# Nanobody mutants against a halobacterial output domain-containing protein

The target is a halobacterial output domain-containing protein from Halosimplex pelagicum.

Target sequence: MDGLSQECVAVRRTYDSTATNPSIAVLEALADIKNKRPEELSGPNQPRLYDKVDTDALDQLLTDSEDLTVSFQFEQYRIRVTERELTVTLE

Starting nanobody (numbered sequentially, not by an antibody scheme): QVQLQESGGGLVQAGGSLRLSCAASGGTSSVALYGWFRQAPGKEREFVAASNVRNGTEYYADSVRGRFTISRDNAKNTVYLEMNSLKPEDTAVYYCAAALRFSPRLIRPSAWDFWGQGTQVTVSS

Modelled complex:
């Protein structure tokens, strides 16, 4: 039963990539999950987003492509992001 | 140098599943990206999916999002494309590709250095 269930979605949101870079949108979503401000995710002994994914590459890819989904793991989360949507799920 | 050989193509009914394999050999330690493209008759080769070797980031064309999964078995130097919920529009020759350097233009065939011979996938309605 549980193996046939779906992922547990922690965040699903839309955003405007012309106004907010995809990497920033992901950071904001992670901050919301952790009940923190985005700048609080960069403290000592914290895994940082830019240590796990090339944020400049992410932003450039999704700015250049509107039919692309980028999927990567950060901590216990699977992050899926396009030029206008992002989803953070628990794995 | 890097040689890529696809397998697993065939005829399948709409809604069905297939798993493609791409065996990589040669100088594979230098590969930064593996990917899949496809080409339907009379159309340009289009991006399907890719995986970053170093960090495991996966990239998917919107047309296959949620239906296709790219994966790798490092011990076998094999890249897979699991295709589910297949549609007649997925009918194409599927090509495995490899690149020595990451490019933010990875959806373009010109970003890729090595190509397999292709495997036919036919989805009948």
């Amino acid at each position: 039963m549980d193996g046939l269930s779906q992922e547990c979605v922690a965040v699903r949101r839309t955003y405007d990539s012309t106004a907010t870079n995809p990497s920033i949108a992901v950071l904001e979503a992670l901050a919301d999950i952790k009940n923190k401000r985005p700048e609080e995710l960069s403290g000592p002994n914290q895994p940082r987003l830019y240590d796990k994914v090339d944020t400049d590459a992410l932003d450039q890819l999704l700015t250049d492509s509107e039919d692309l989904t980028v999927s990567f793991q950060f901590e216990q989360y699977r992050i899926r992001v396009t030029e206008r949507e992002l989803t953070v799920t628990l794995e | 140098q890097v040689q890529l050989q696809e397998s697993g193509g065939g005829l399948v009914q709409a809604g069905g599943s297939l798993r493609l394999s791409c065996a990589a050999s040669g100088g594979t330690s230098s590969v930064a990206l593996y990917g899949w493209f496809r080409q339907a008759p009379g159309k340009e080769r289009e991006f399907v999916a890719a995986s970053n070797v170093r960090n495991g980031t996966e990239y998917y064309a919107d047309s296959v999002r949620g239906r296709f999964t790219i994966s790798r078995d490092n011990a076998k130097n094999t890249v897979y494309l699991e295709m589910n919920s297949l549609k007649p529009e997925d009918t194409a020759v599927y090509y495995c590709a490899a690149a020595l350097r990451f490019s933010p233009r990875l959806i373009r065939p010109s970003a890729w250095d090595f190509w397999g011979q292709g495997t036919q996938v036919t989805v009948s309605s």

All structures and binding changes here are computed predictions for each mutant, and none is measured.

## N55Q, T57A and P104A

If N55Q, T57A and P104A are applied to the binder, predicted binding goes up. In CDR2, N55 only grazes target K52, whereas the longer Q55 hydrogen-bonds to the backbone of target Y50, V53 and D54 and packs against K52 and V53. Binder position 57 trades target F72 for V53.

In CDR3, A104 keeps the proline's contact with target Q60 and adds target A57, while binder F102 loses target L61. The new hydrogen bonds are a plausible source of the gain, but the three mutations are not separated. All three carry into the current lead.

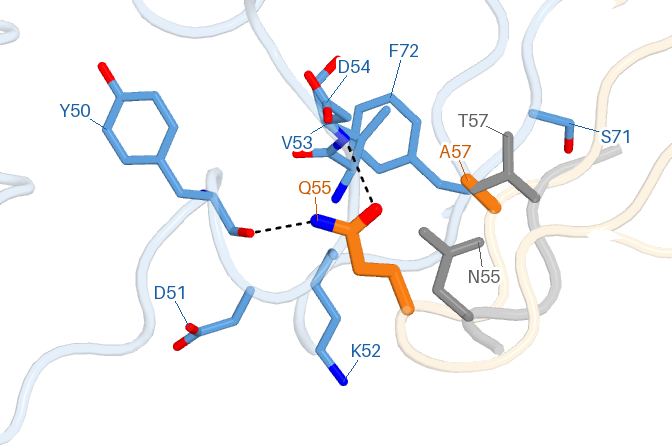
N55Q and T57A near target Y50 to D54, S71 and F72, with old side chains gray, new ones orange and target residues blue. Each close-up shows one of several predicted models, with close polar atoms joined by dashes; the text counts only contacts that most of the models share.

## W112Y

Think of W112Y as a predicted upgrade to binding. Neither tryptophan nor tyrosine at this CDR3 position touches the target consistently, so the contacts do not explain the gain. Y112 joins Q55, A57 and A104 in the current lead.

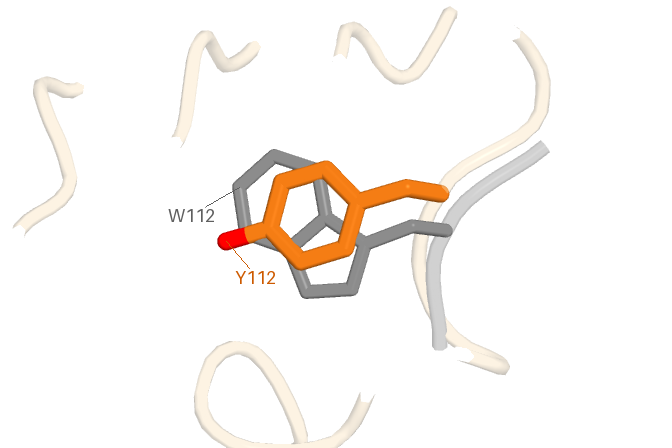
W112Y, with no target residue close enough to draw.

## Y59F, F102L and A104F

Together, Y59F, F102L and A104F are strongly unfavorable for predicted binding. The mutant has no reliable docked structure. In the current lead, binder Y59 rests on target L61 and V70, F102 on target D54 and A57, and A104 on target A57 and Q60. Removing a hydroxyl, shrinking one side chain and enlarging another could each contribute.

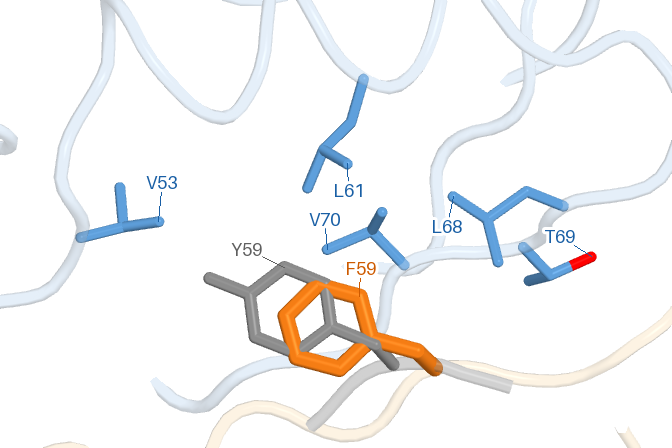
Y59F beside target V53, L61 and L68 to V70.

## A57G

Once A57G is introduced, the nanobody is expected to become a much weaker binder. The alanine methyl packs on target V53, while glycine merely brushes target K52, S71 and F72. Binder Q55 also loses its packing on target K52 and its hydrogen bond to the D54 backbone. The methyl may both fill a small space and steady CDR2.

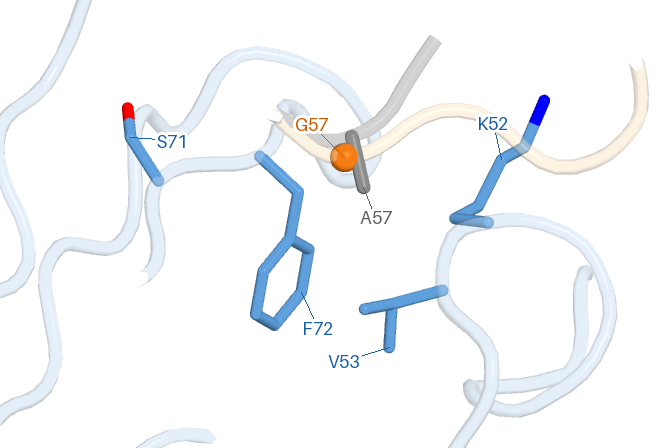
A57G among target K52, V53, S71 and F72.

## E58W, A104L and I107H

Swapping in E58W, A104L and I107H leaves a far weaker predicted binder. No convincing complex emerges. Binder E58 ordinarily makes a backbone-to-backbone hydrogen bond with target S71, and binder I107 packs on target L68. The mutant adds bulk at 58 and 104 and puts a polar ring by that leucine, with the separate effects unknown.

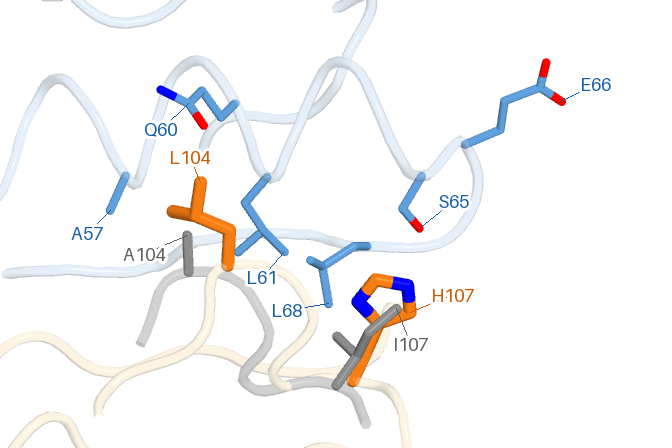
A104L and I107H near target A57, Q60, L61, S65, E66 and L68.

## F102P

Against the current lead, the F102P mutant's predicted binding is much worse. The CDR3 phenylalanine lies against target D54 and A57, and proline keeps no lasting contact. Loss of the ring's broad surface is a likely cause, although proline may also reshape the loop.

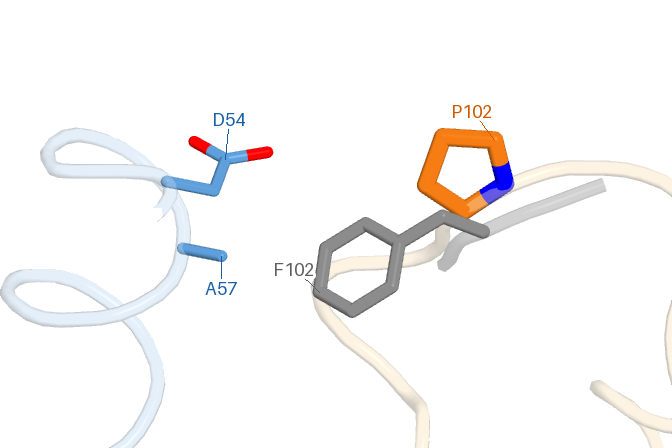
F102P beside target D54 and A57.

## Q55N, A104P and I107S

If Q55N, A104P and I107S are applied, predicted binding drops sharply. Back at asparagine, binder position 55 loses its hydrogen bonds and only skims target K52, V53 and D54, consistent with a side chain one methylene too short. P104 retains only target Q60, and S107 leaves target L68.

Binder A57 also loses target V53, and binder F102 loses target D54. New packing of binder E58 on target S71 apparently does not compensate.

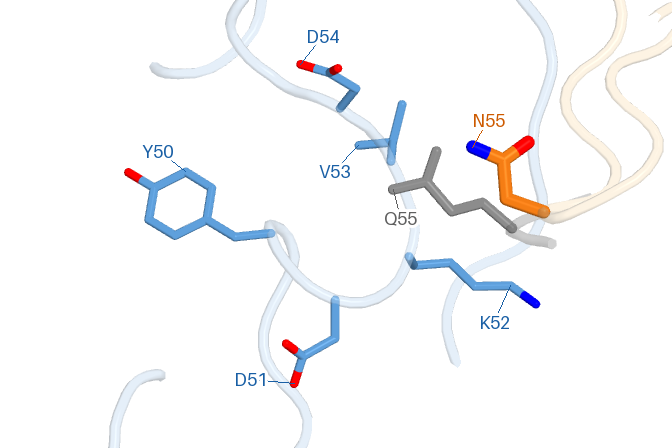
Q55N alongside target Y50 to D54.

## A57N, Y59D and F102L

Think of A57N, Y59D and F102L as a major downgrade to predicted binding. The binder's placement becomes uncertain. Asparagine replaces the methyl facing target V53, aspartate brings charge to target L61 and V70, and leucine replaces the ring by target D54 and A57. Burying a carboxylate against hydrophobic residues is generally costly, but that effect is not isolated here.

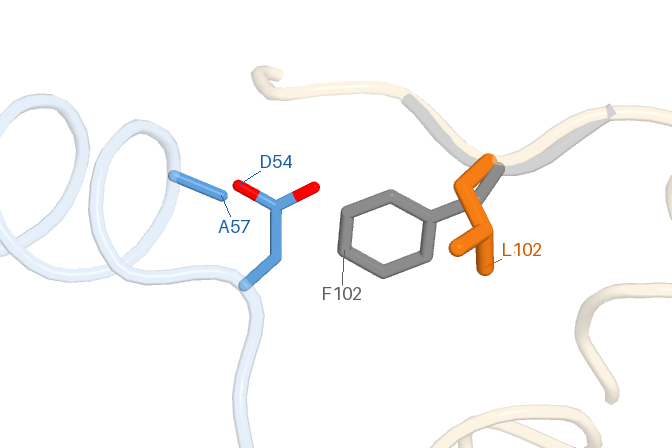
F102L near target D54 and A57, with the mutant overlaid on the current lead's pose.

## A57L, E58M and L106N

The combination of A57L, E58M and L106N is highly unfavorable for modelled binding. It yields no dependable binding mode. Leucine may crowd the space by target V53, and asparagine removes the hydrophobic partner that binder L106 offers target L61. Methionine could in principle keep the backbone bond to target S71, so its role is unclear.

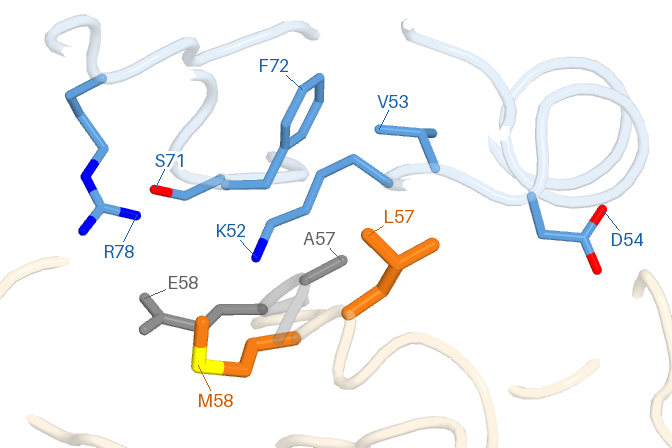
A57L and E58M near target K52 to D54, S71, F72 and R78.

## Y59S

Once Y59S is introduced, the nanobody becomes a far weaker binder in the prediction. This mutation alone leaves it without a credible pose. Tyrosine spans target L61, on a helix, and V70, on a strand. Serine keeps a hydroxyl but has little reach or nonpolar surface, which suggests that the ring matters.

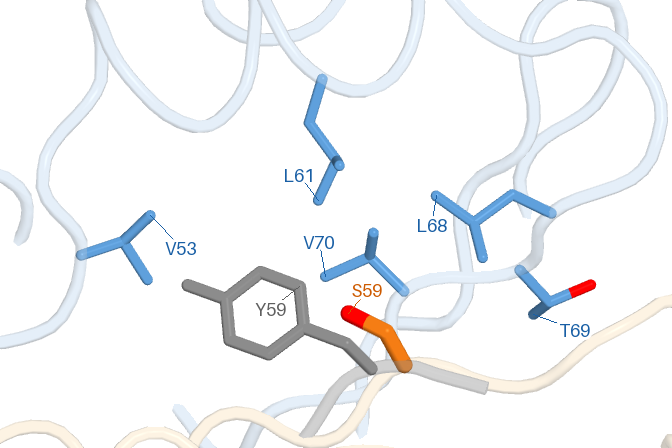
Y59S beside target V53, L61 and L68 to V70.

## I107S

Swapping in I107S is predicted to leave a weaker binder. Serine gives up the isoleucine's packing on target L68 and hydrogen-bonds to target E66, apparently a poor exchange. The loss is milder than when I107S accompanies Q55N and A104P, implying that one or both of those reversions add to the damage.

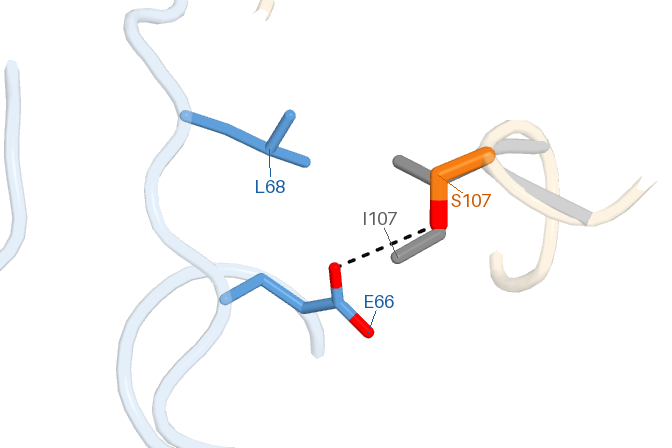
I107S near target E66 and L68.

## A104W

The A104W mutant's computed binding is far worse than the current lead's. Tryptophan packs on target A57 and Q60 just as alanine does, so the contacts alone do not account for this. The indole may be too bulky against the helix, which would also fit the predicted losses in combinations containing A104F or A104L.

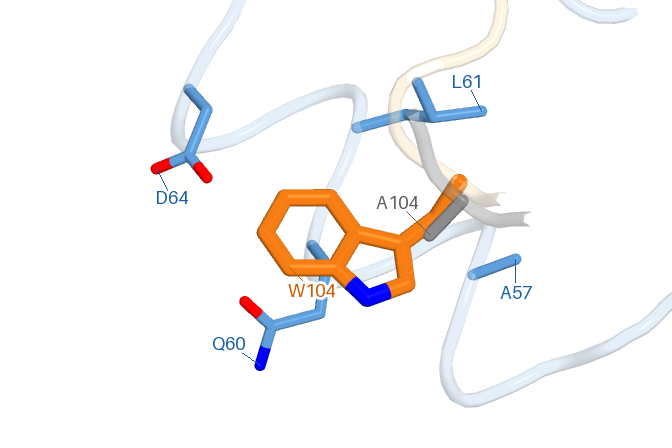
A104W against target A57, Q60, L61 and D64.

## E58I, F102L and I107Q

If E58I, F102L and I107Q are applied, binding is expected to fall steeply. The complex cannot be modelled with confidence. CDR3 loses its aromatic ring by target D54 and A57 and gains a polar amide in place of the isoleucine on target L68. Single mutations show both positions to be sensitive, so little can be concluded about E58I.

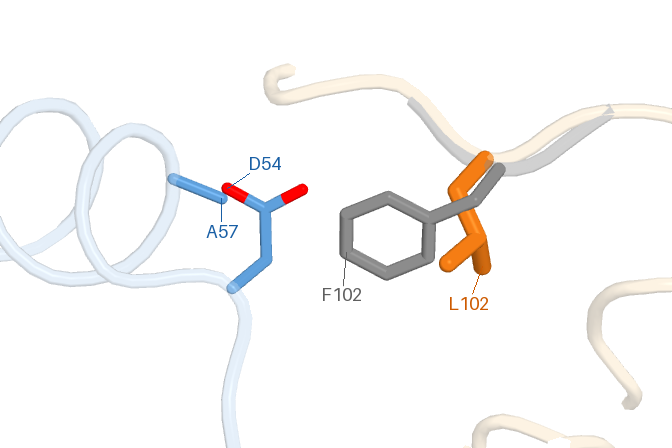
F102L by target D54 and A57, with the mutant superposed on the current lead's pose.

## E58L, Y59A and F102V

Think of E58L, Y59A and F102V as a severe downgrade to expected binding. No trustworthy pose remains. Both binder rings are gone, one from target L61 and V70 and the other from target D54 and A57. Their small replacements probably cannot cover those surfaces, and any effect of leucine opposite target S71 is masked.

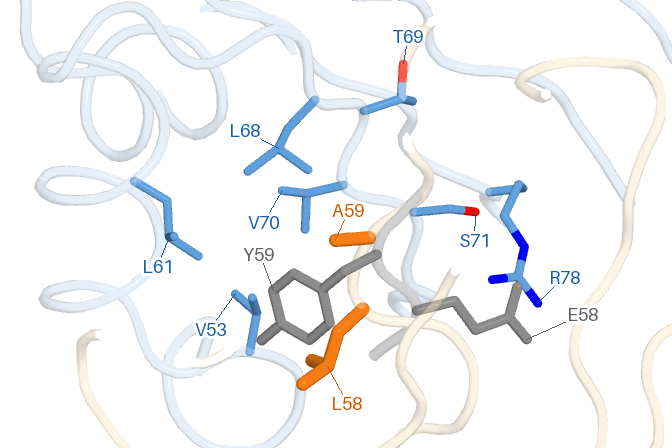
E58L and Y59A near target V53, L61, L68 to S71 and R78, with the mutant overlaid on the current lead's pose.

## Q55M, F102N and I107G

As a set, Q55M, F102N and I107G are very unfavorable for predicted binding. The docking is unreliable. Methionine has roughly glutamine's length but lacks the amide to bond with the backbone of target Y50, V53 and D54. The other mutations strip nonpolar surface from two CDR3 contacts, so there are three candidate causes.

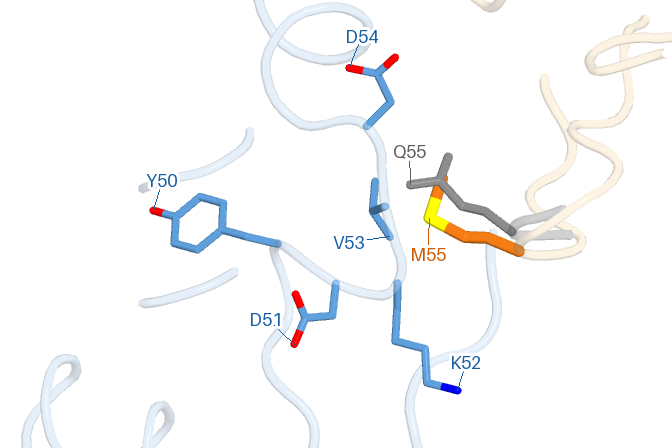
Q55M alongside target Y50 to D54.

## E58M, Y59R and L106V

Once E58M, Y59R and L106V are introduced, the modelled binder becomes much weaker. It finds no well-defined position on the target. Binder Y59 and L106 both pack on target L61, and the mutant makes one charged and the other shorter. Disturbing that shared contact could explain the loss, though E58M may contribute.

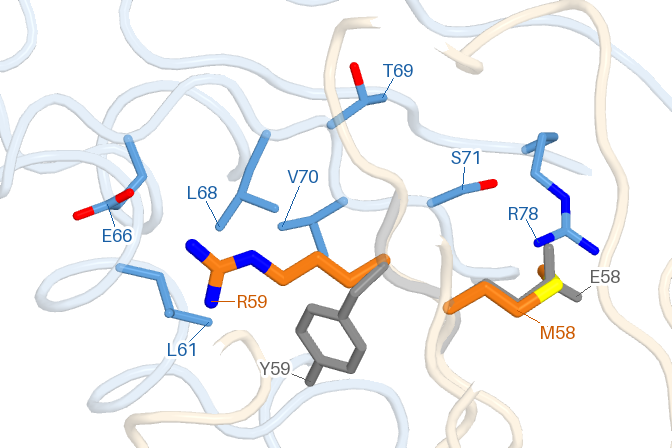
Y59R and E58M near target L61, E66, L68 to S71 and R78, with the mutant superposed on the current lead's pose.

## A104S

Swapping in A104S leaves an about equally good predicted binder. Serine preserves the packing on target A57 and Q60 and adds a hydrogen bond to Q60, with no evident benefit. Small size seems to matter more here than polarity. The current lead keeps alanine.

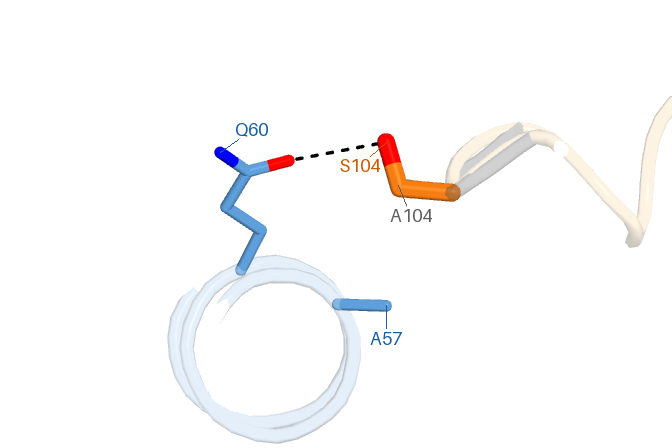
A104S beside target A57 and Q60.

## Q55R, A57I and F102R

Compared with the current lead, the mutant carrying Q55R, A57I and F102R has much worse predicted binding. Binder R55 hydrogen-bonds to the target D51 backbone and, through its own backbone, to target K52, but the glutamine's three-residue network is lost. Binder I57 keeps target V53 and adds F72.

R102 scarcely reaches target D54 despite their opposite charges, and binder A104 loses target A57. The new contacts appear not to offset the lost ones.

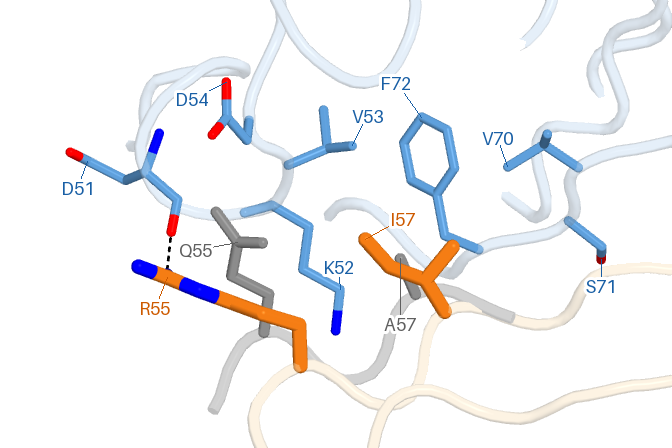
Q55R and A57I near target D51 to D54 and V70 to F72.

## Y59R

If Y59R is applied alone, predicted binding goes down drastically. The mutant has no reliable bound structure. Arginine is long, but its flexible, charged side chain probably suits target L61 and V70 poorly compared with a ring. Y59R could therefore suffice to explain the predicted loss seen when it accompanies E58M and L106V.

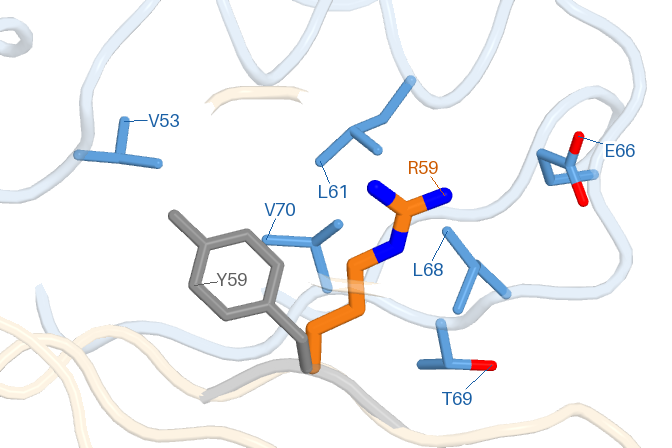
Y59R near target V53, L61, E66 and L68 to V70, with the mutant overlaid on the current lead's pose.

## The resulting design

The best design overall carries N55Q, T57A, P104A and W112Y. Its predicted binding is far better than the starting nanobody's, and its interface is modelled with confidence.

Final sequence: QVQLQESGGGLVQAGGSLRLSCAASGGTSSVALYGWFRQAPGKEREFVAASNVRQGAEYYADSVRGRFTISRDNAKNTVYLEMNSLKPEDTAVYYCAAALRFSARLIRPSAYDFWGQGTQVTVSS

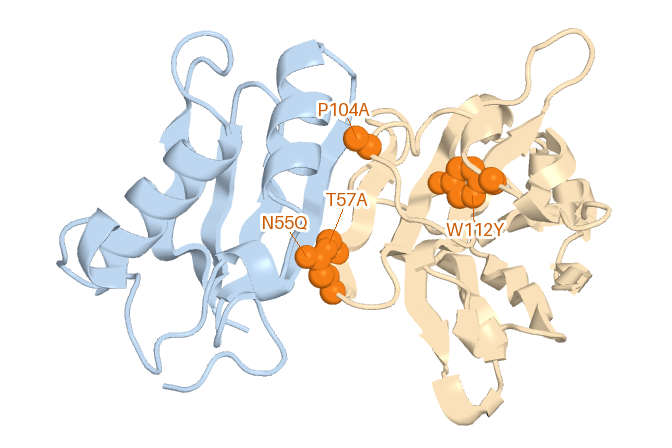
The whole final complex, with the target pale blue, the binder pale orange and side chains that differ from the start as orange spheres.

## What this target wants from a binder

The predictions favor a binder that pairs with the target's backbone and covers the adjacent hydrophobic surface. Binder E58, Y60 and D62 make backbone-to-backbone hydrogen bonds with target S71, T69 and D67, respectively, although D62 puts a negative charge near D67. Binder F47 and R65 pack on target L68 and T69. Of these binder positions, only 58 is mutated, and never alone, so their side-chain preferences remain open.

In CDR2, the predictions favor glutamine at 55 to reach the backbone of target Y50, V53 and D54, though the evidence comes only from combined mutations. They favor alanine at 57 against target V53 and tyrosine at 59 across target L61 and V70.

In CDR3, they favor phenylalanine at 102 against target D54 and A57, a small alanine or serine at 104, and isoleucine at 107 on target L68. Leucine at 106 covers target L61 but is not tested alone. Tyrosine is preferred to tryptophan at 112, for reasons the contacts do not reveal.

The predictions argue against glycine at 57, small polar or charged residues at 59, proline at 102 and a bulky ring at 104. They also disfavor trading hydrophobic packing at 107 for a hydrogen bond.